# Residue replacements in a nanobody against CopZ

The target is the copper chaperone CopZ from Streptococcus.

Target sequence: MKQTLKLKNLSCQNCVKHVTNHLLDLDGVEEVKIQLEEQLAEVATSVAYDLERYQEVLEDTIYEVEELV

Starting nanobody, numbered sequentially rather than by an antibody scheme: QVQLQESGGGLVQAGGSLRLSCTTSGFTDAIVLLSWFRQAPGEEREFVGAIDLEGGSTDYADSVKGRFTISRDNAKNTFYLQMNSLKTEDTAVYYCAAEVPRPENPRLPSAYWGQGTQVTVSS

Co-folded model of the target and the binder:
Amino acid sequence: MKQTLKLKNLSCQNCVKHVTNHLLDLDGVEEVKIQLEEQLAEVATSVAYDLERYQEVLEDTIYEVEELV
Amino acid sequence: QVQLQESGGGLVQAGGSLRLSCTTSGFTDAIVLLSWFRQAPGEEREFVGAIDLEGGSTDYADSVKGRFTISRDNAKNTFYLQMNSLKTEDTAVYYCAAEVPRPENPRLPSAYWGQGTQVTVSS
């Protein structure tokens, strides 16, 4: 299944790499594709997570999850 | 543990210039990204700009592009935000943030934040 996240504060391709690595650490997440200019992440996952869980994943970073689209 | 201290804030007239400093201490050689944010009262924290220390590139929010410049002085462990052509809408508390790789999982950097410095732009 796929979940789409609206993100904040990504400014460069290394930011994309860091957010991608954080999201891939979640159980069941298989692939993450980030569109930097749109601030969107497409998450291919066998486990559907809610908004709060995605927000917790990035809690110690400069990046934020604004909403599940 | 990385610590950050902003300084250089103050009152300035519109059209003026101000330079903020972010002095880093601790494991400063481990910093991989240095960012500036700002927050006006009652608003969400806003990205201002960043310098990617792995590649050396900079990026800026559209609202400040061409007016603000991030630079670094390695000898002083200090990063700068040069703010030119200041507008009243630039009034905010400015924060610097450093991303540092975690020792147990270096591909997952954590952010460390400064306490902020107030910039007030009067018309």
């Amino acid at each position: 299944m796929k979940q789409t996240l609206k993100l904040k504060n990504l400014s460069c391709q290394n930011c994309v790499k860091h957010v991608t690595n954080h999201l891939l650490d979640l159980d069941g997440v298989e692939e993450v594709k980030i569109q930097l200019e749109e601030q969107l992440a497409e998450v291919a996952t066998s486990v559907a997570y809610d908004l709060e869980r995605y927000q917790e994943v990035l809690e110690d970073t400069i990046y934020e999850v604004e909403e599940l689209v | 543990q990385v610590q950050l201290q902003e300084s250089g804030g103050g009152l300035v007239q519109a059209g003026g210039s101000l330079r903020l400093s972010c002095t880093t201490s601790g494991f400063t050689d481990a910093i991989v990204l240095l960012s500036w944010f700002r927050q006006a009262p009652g608003e969400e924290r806003e990205f201002v700009g960043a310098i990617d220390l792995e590649g050396g590139s900079t990026d800026y929010a559209d609202s400040v592009k061409g007016r603000f410049t991030i630079s670094r002085d390695n000898a002083k462990n200090t990063f700068y935000l040069q703010m030119n052509s200041l507008k009243t809408e630039d009034t905010a508390v400015y924060y610097c943030a450093a991303e540092v790789p975690r020792p147990e999982n270096p591909r997952l950097p954590s952010a460390y934040w400064g306490q902020g410095t107030q910039v007030t732009v009067s018309s």

Every structure and effect on binding described here is computed, not measured.

## Design 1: Ala97Val/Glu99Asp/Ala111Ser

Ala97Val/Glu99Asp/Ala111Ser, all in CDR3, is expected to reduce affinity sharply. In the starting nanobody, Ala97 grazes target Ile62, Glu99 hydrogen-bonds to target His18 and Tyr63, and Ala111 pairs backbones with target Asp60 while resting against Thr61. The variant cannot be placed reliably on CopZ, so its contacts are unknown and no single replacement can be blamed. The starting sequence remains the incumbent, the best design so far.

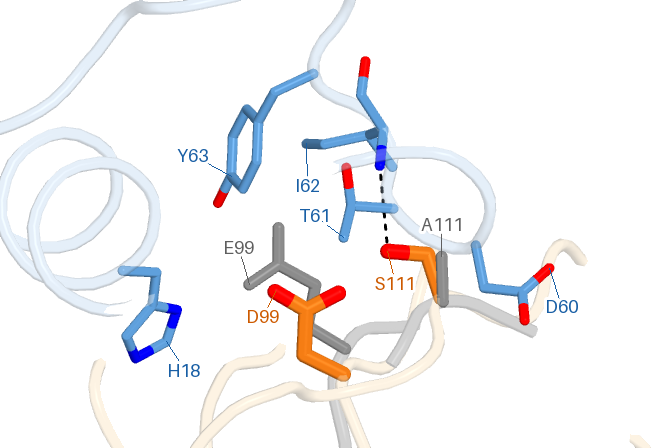
Ala111Ser and Glu99Asp, with old side chains in gray, new ones in orange, and target His18, Asp60, Thr61, Ile62 and Tyr63 in blue. Here and below, any dashes link polar atoms that lie close in one sampled model; the text follows the consensus of the predictions, so the two can differ.

## Design 2: Ala50Val/Pro109Leu

With Ala50Val/Pro109Leu, predicted affinity is higher, and this becomes the incumbent. In CDR2, either residue at 50 only brushes target Ser11. In CDR3, Leu109 keeps proline's contact with target His18 and adds a backbone hydrogen bond to His22, although binder Glu99 loses its bond to His18. Removing proline frees the backbone and restores its amide hydrogen, which may suit this target helix, but the replacements are not tested separately.

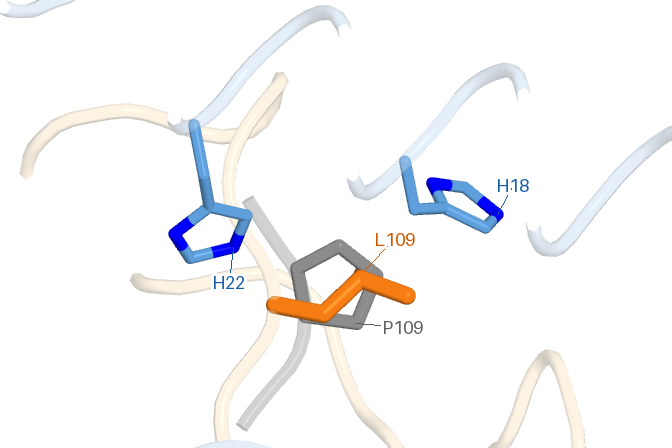
Pro109Leu beside target His18 and His22.

## Design 3: Ser57Thr

Ser57Thr leaves predicted affinity essentially unchanged and is not kept. Neither residue at this CDR2 position makes lasting contact with CopZ, so the added methyl group probably has nothing to act on.

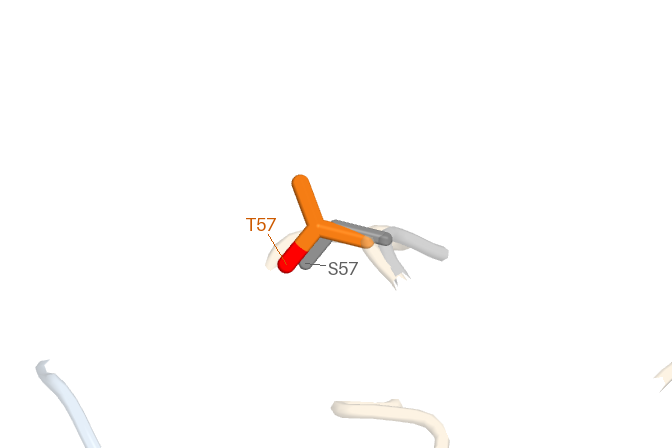
Ser57Thr, with no target residue near enough to draw.

## Design 4: Glu99Val

Glu99Val is expected to hurt greatly, and the incumbent stands. The CDR3 glutamate lies against target Ile62 and Tyr63 and hydrogen-bonds to the tyrosine. Valine, short and nonpolar, retains only the Ile62 contact. Losing Tyr63 is the likely cost, and a new contact between binder Leu33 and target His18 does not make up for it.

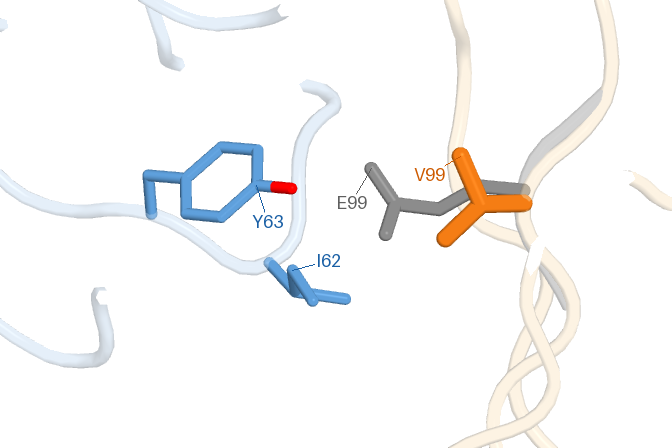
Glu99Val with target Ile62 and Tyr63.

## Design 5: Ser35Ile

Predicted affinity is lower with Ser35Ile in CDR1, so serine stays. Serine hardly reaches target Ile62, whereas isoleucine settles against it. An added hydrophobic contact does not explain a loss; perhaps the branched side chain crowds its neighbours.

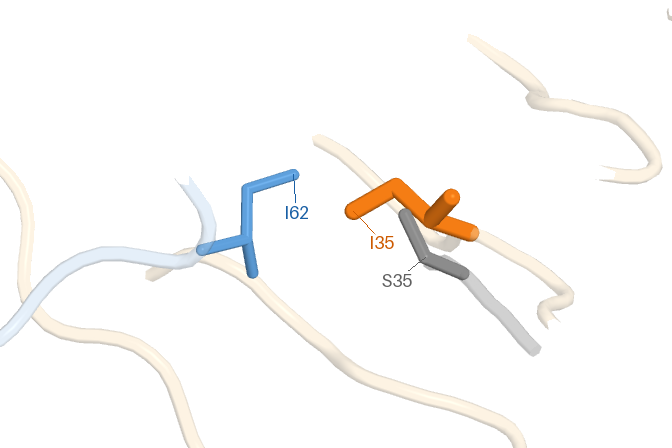
Ser35Ile next to target Ile62.

## Design 6: Arg102His

Arg102His, in CDR3, is expected to reduce affinity and is dropped. Arginine lightly touches target His22 and Asp60, while histidine holds no consistent contact. The long, positive arginine may offer a loose attraction to Asp60 that the shorter, mostly neutral histidine lacks.

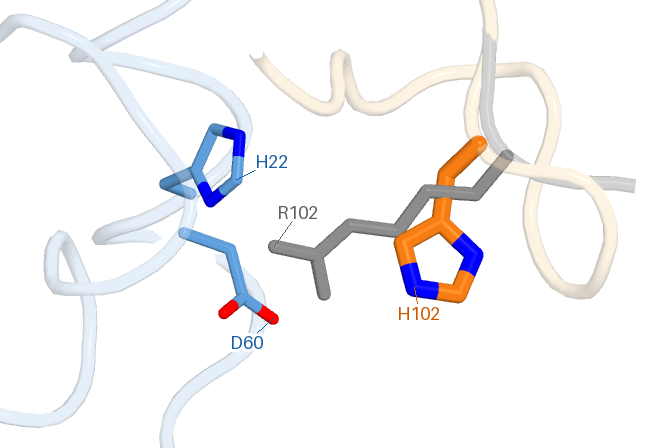
Arg102His with target His22 and Asp60.

## Design 7: Arg102Thr

Arg102Thr also lowers predicted affinity, so arginine remains. Threonine loses the glancing contacts with target His22 and Asp60 just as histidine does, suggesting that reach or charge matters in this incumbent.

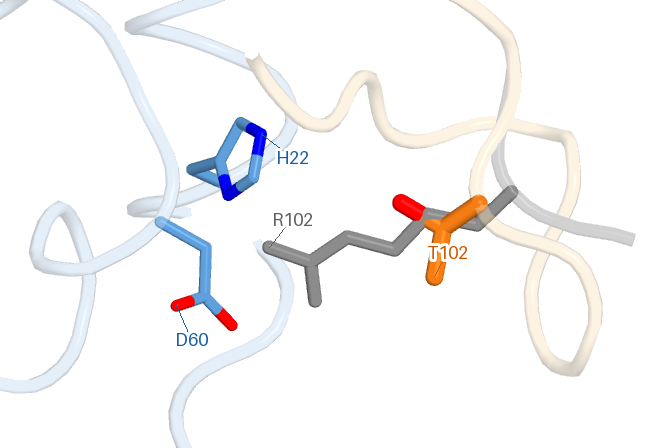
Arg102Thr with target His22 and Asp60.

## Design 8: Leu33Ile

Leu33Ile, in CDR1, is expected to enhance affinity and is carried forward. Leucine skims target Cys12, Cys15, His18 and Tyr63, whereas isoleucine sits against Cys15. Elsewhere, binder Asp52 meets target Cys12, binder Glu54 hydrogen-bonds to target His18, and binder Arg102 forms a salt bridge with target Asp60. Moving a side-chain branch seems to adjust how all three loops sit.

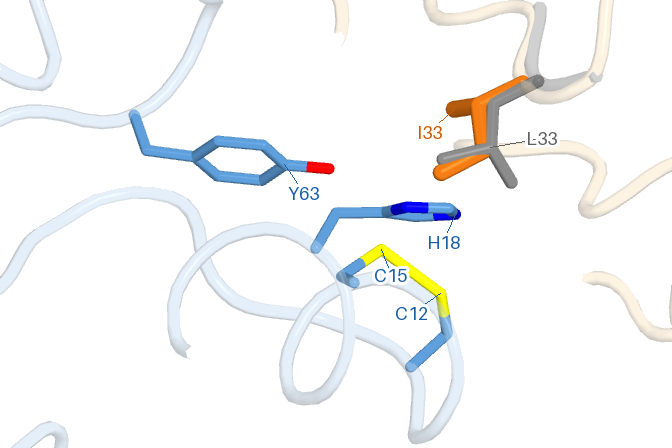
Leu33Ile among target Cys12, Cys15, His18 and Tyr63.

## Design 9: Arg102His

On the new incumbent, Arg102His is expected to hurt and is not adopted. The salt bridge to target Asp60 gives way to a faint contact, and losing that charge pairing plausibly contributes in this background.

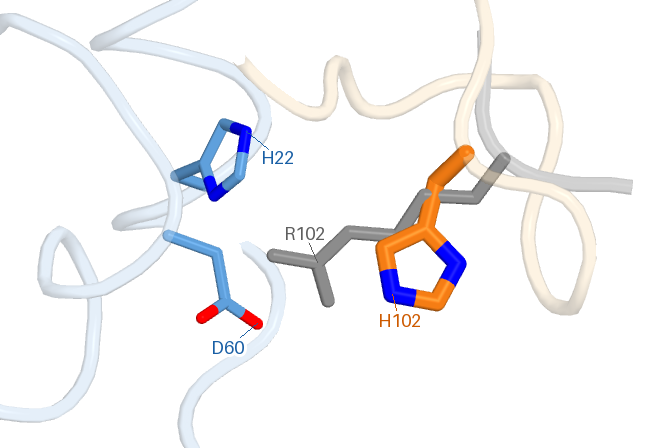
Arg102His near target His22 and Asp60.

## Design 10: Val32Ser/Glu54Gln/Arg107Ser

Val32Ser/Glu54Gln/Arg107Ser has lower predicted affinity than the incumbent and is discarded. In CDR1, Ser32 trades valine's slight contact with target His18 for a hydrogen bond to Asn14. In CDR2, Gln54 loses glutamate's hydrogen bond to target His18 and only grazes Asn14 and Lys17. In CDR3, Ser107 preserves both packing and a backbone hydrogen bond with target Asn21. Binder Asp52 also leaves target Cys12. A weakened CDR2 patch is a reasonable suspect, though the combination cannot establish it.

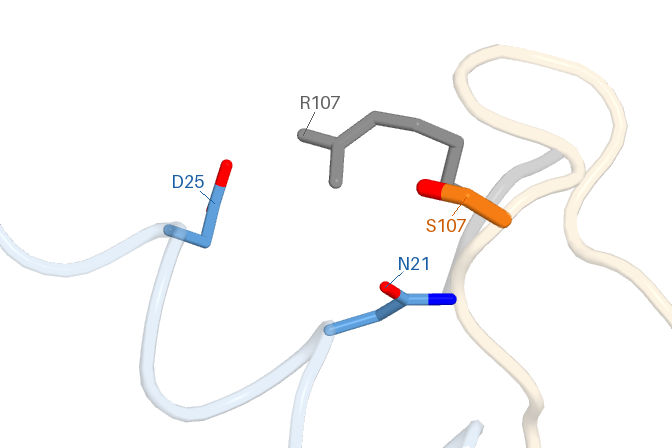
Arg107Ser with target Asn21 and Asp25.

## Design 11: Ile33Leu/Val50Ala/Ser110Lys

Ile33Leu/Val50Ala/Ser110Lys is expected to help and becomes the incumbent, returning positions 33 and 50 to their starting residues. Leu33 now lies against target Cys15 and Ile62, where isoleucine engaged only Cys15, and binder Glu99 gains a hydrogen bond to the backbone of target Ile62. Position 50 still just brushes target Ser11, as CDR3 position 110 does target Asp60. Lysine might add attraction to that acidic residue, but no salt bridge appears and its effect is not isolated. Leucine's fit at 33 apparently depends on the surrounding sequence.

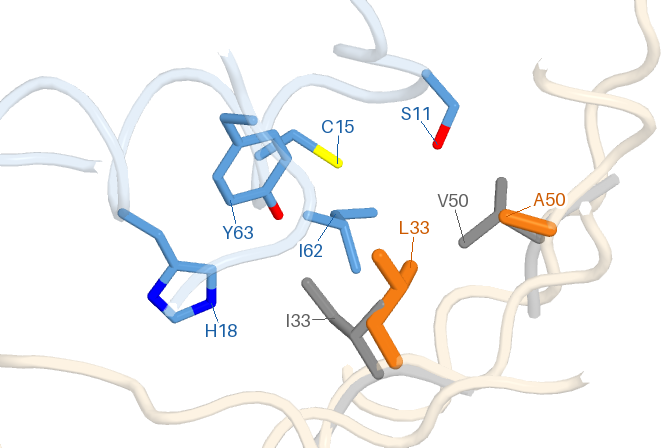
Ile33Leu and Val50Ala with target Ser11, Cys15, His18, Ile62 and Tyr63.

## Design 12: Asp52Glu/Gly55Glu/Leu109Phe

Predicted affinity is far lower with Asp52Glu/Gly55Glu/Leu109Phe, and none of these is kept. In CDR2, the longer Glu52 still touches target Asn14 but loses aspartate's hydrogen bond to it and the contact with Cys12. Glu55 lacks even glycine's marginal contact with target Asn14. Phe109 preserves leucine's interactions with target His18 and His22.

Binder Leu33 leaves target Cys15, and binder Glu54 loses its packing with target Asn14 and its salt bridge to Lys17. New contacts from binder Glu99 to target His18 and binder Leu108 to target Asp25 do not compensate. The pattern suggests a disturbed CDR2, without clearing phenylalanine.

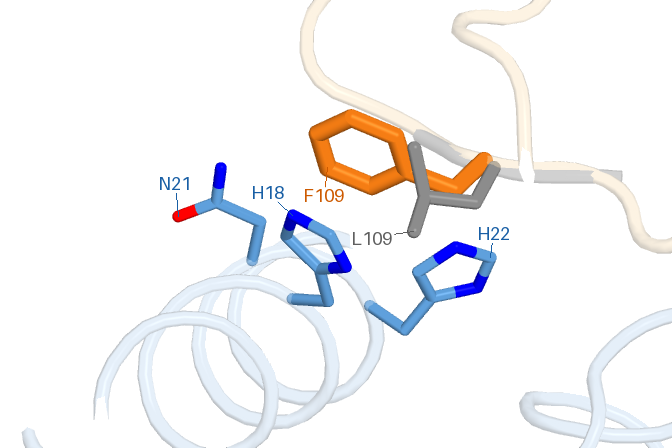
Leu109Phe beside target His18, Asn21 and His22.

## Design 13: Gly55His

Gly55His is expected to reduce affinity, so glycine stays. Histidine hydrogen-bonds to target Asn14, which glycine scarcely touches. Binder Glu54 also gains a hydrogen bond to Asn14, but loses its packing there and its bond to target His18, while binder Leu33 leaves target Cys15. Glycine's small size or flexibility may let this loop position its other residues well.

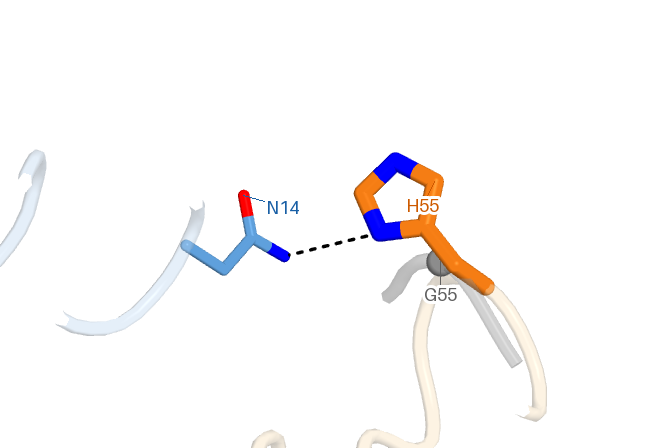
Gly55His next to target Asn14.

## Design 14: Asp59Leu

Asp59Leu, in CDR2, gives lower predicted affinity and is set aside. Both residues rest against target Ser11, so the contacts offer no explanation. A polar side chain may simply be better suited beside serine.

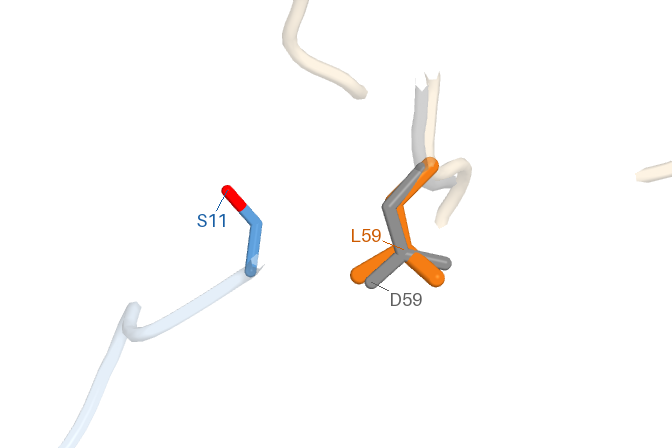
Asp59Leu next to target Ser11.

## Design 15: Arg102His

With Arg102His on this incumbent, predicted affinity is about the same, and arginine is retained. The salt bridge to target Asp60 again fades to a light touch, and binder Arg107 loses its backbone bond to target Asn21. The contacts do not show why these losses are tolerated. Binder Lys110, now near Asp60, might supply some of the missing positive charge.

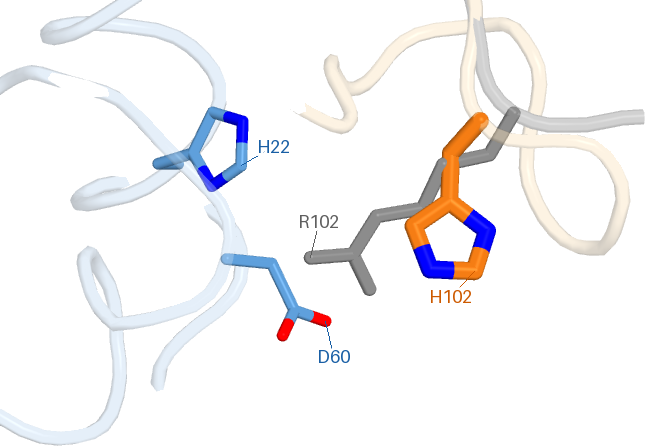
Arg102His alongside target His22 and Asp60.

## Design 16: Ala111Ser

Ala111Ser alone is expected to hurt, and the incumbent holds. Serine keeps alanine's backbone pairing with target Asp60 and its contact with Thr61, and adds a hydrogen bond to the Asp60 backbone. However, binder Glu99 loses both its hydrogen bond and its packing with target Tyr63. As with Glu99Val, parting from that tyrosine appears costly.

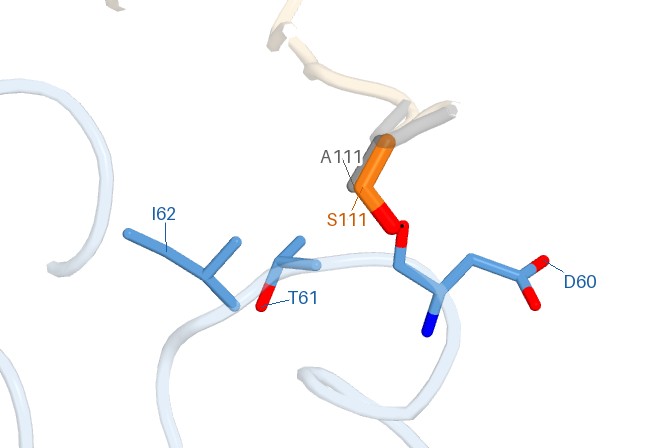
Ala111Ser with target Asp60, Thr61 and Ile62.

## Design 17: Arg107Ser

Arg107Ser alone makes little difference to predicted affinity and is not carried forward. Serine gives up the salt bridge to target Asp25, but keeps the backbone hydrogen bond to Asn21 and nestles against that residue, while binder Leu108 gains contact with Asp25. The arginine side chain seems dispensable, hinting that the loss in design 10 comes from the other replacements, although the background differs.

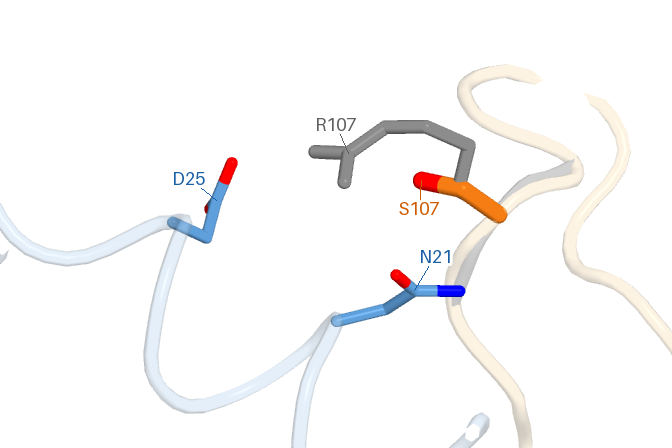
Arg107Ser beside target Asn21 and Asp25.

## The final design

Design 11 is the best overall, with a confidently modelled interface and much higher predicted affinity than the start. After the reversions, its net change is just Pro109Leu/Ser110Lys.

Final sequence: QVQLQESGGGLVQAGGSLRLSCTTSGFTDAIVLLSWFRQAPGEEREFVGAIDLEGGSTDYADSVKGRFTISRDNAKNTFYLQMNSLKTEDTAVYYCAAEVPRPENPRLLKAYWGQGTQVTVSS

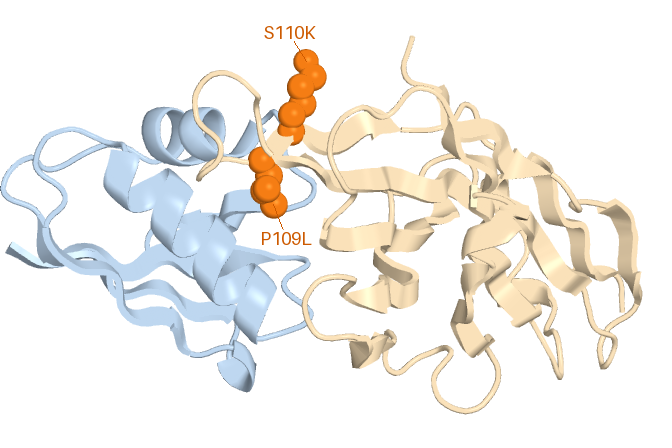
The final complex, with CopZ in pale blue, the nanobody in pale orange, and side chains that differ from the start as orange spheres.

## What CopZ wants from a binder

Along the target loop from Asp60 to Tyr63, the predictions favor glutamate at binder position 99, long and polar enough to bond with Tyr63, and small residues nearby: Ala111 and Ser35. Binder Arg102 pairs with Asp60, though its advantage depends on the background, and Lys110 belongs to the best combination without separate proof of its value.

Around target Ser11 to His18, they favor an acidic CDR2 with Asp52, Glu54 and Asp59, glycine at 55, and an aliphatic residue at binder position 33 against target Cys15. Along the target helix at His18, Asn21 and His22, the best model uses binder Leu108 and Leu109 for packing and the backbones of 107 and 109 for hydrogen bonds.

The framework contacts are present in the model but untested: binder Phe37 and Trp113 against target Ile62, binder Phe47 against target Ser11, and binder Glu44 paired with target Lys8.

The predictions argue against shortening binder Glu99, enlarging positions 35, 55 or 111, or putting leucine at 59. They also favor judging a new hydrogen bond by what it displaces, since those gained at 55 and 111 come with lost contacts elsewhere and lower predicted affinity.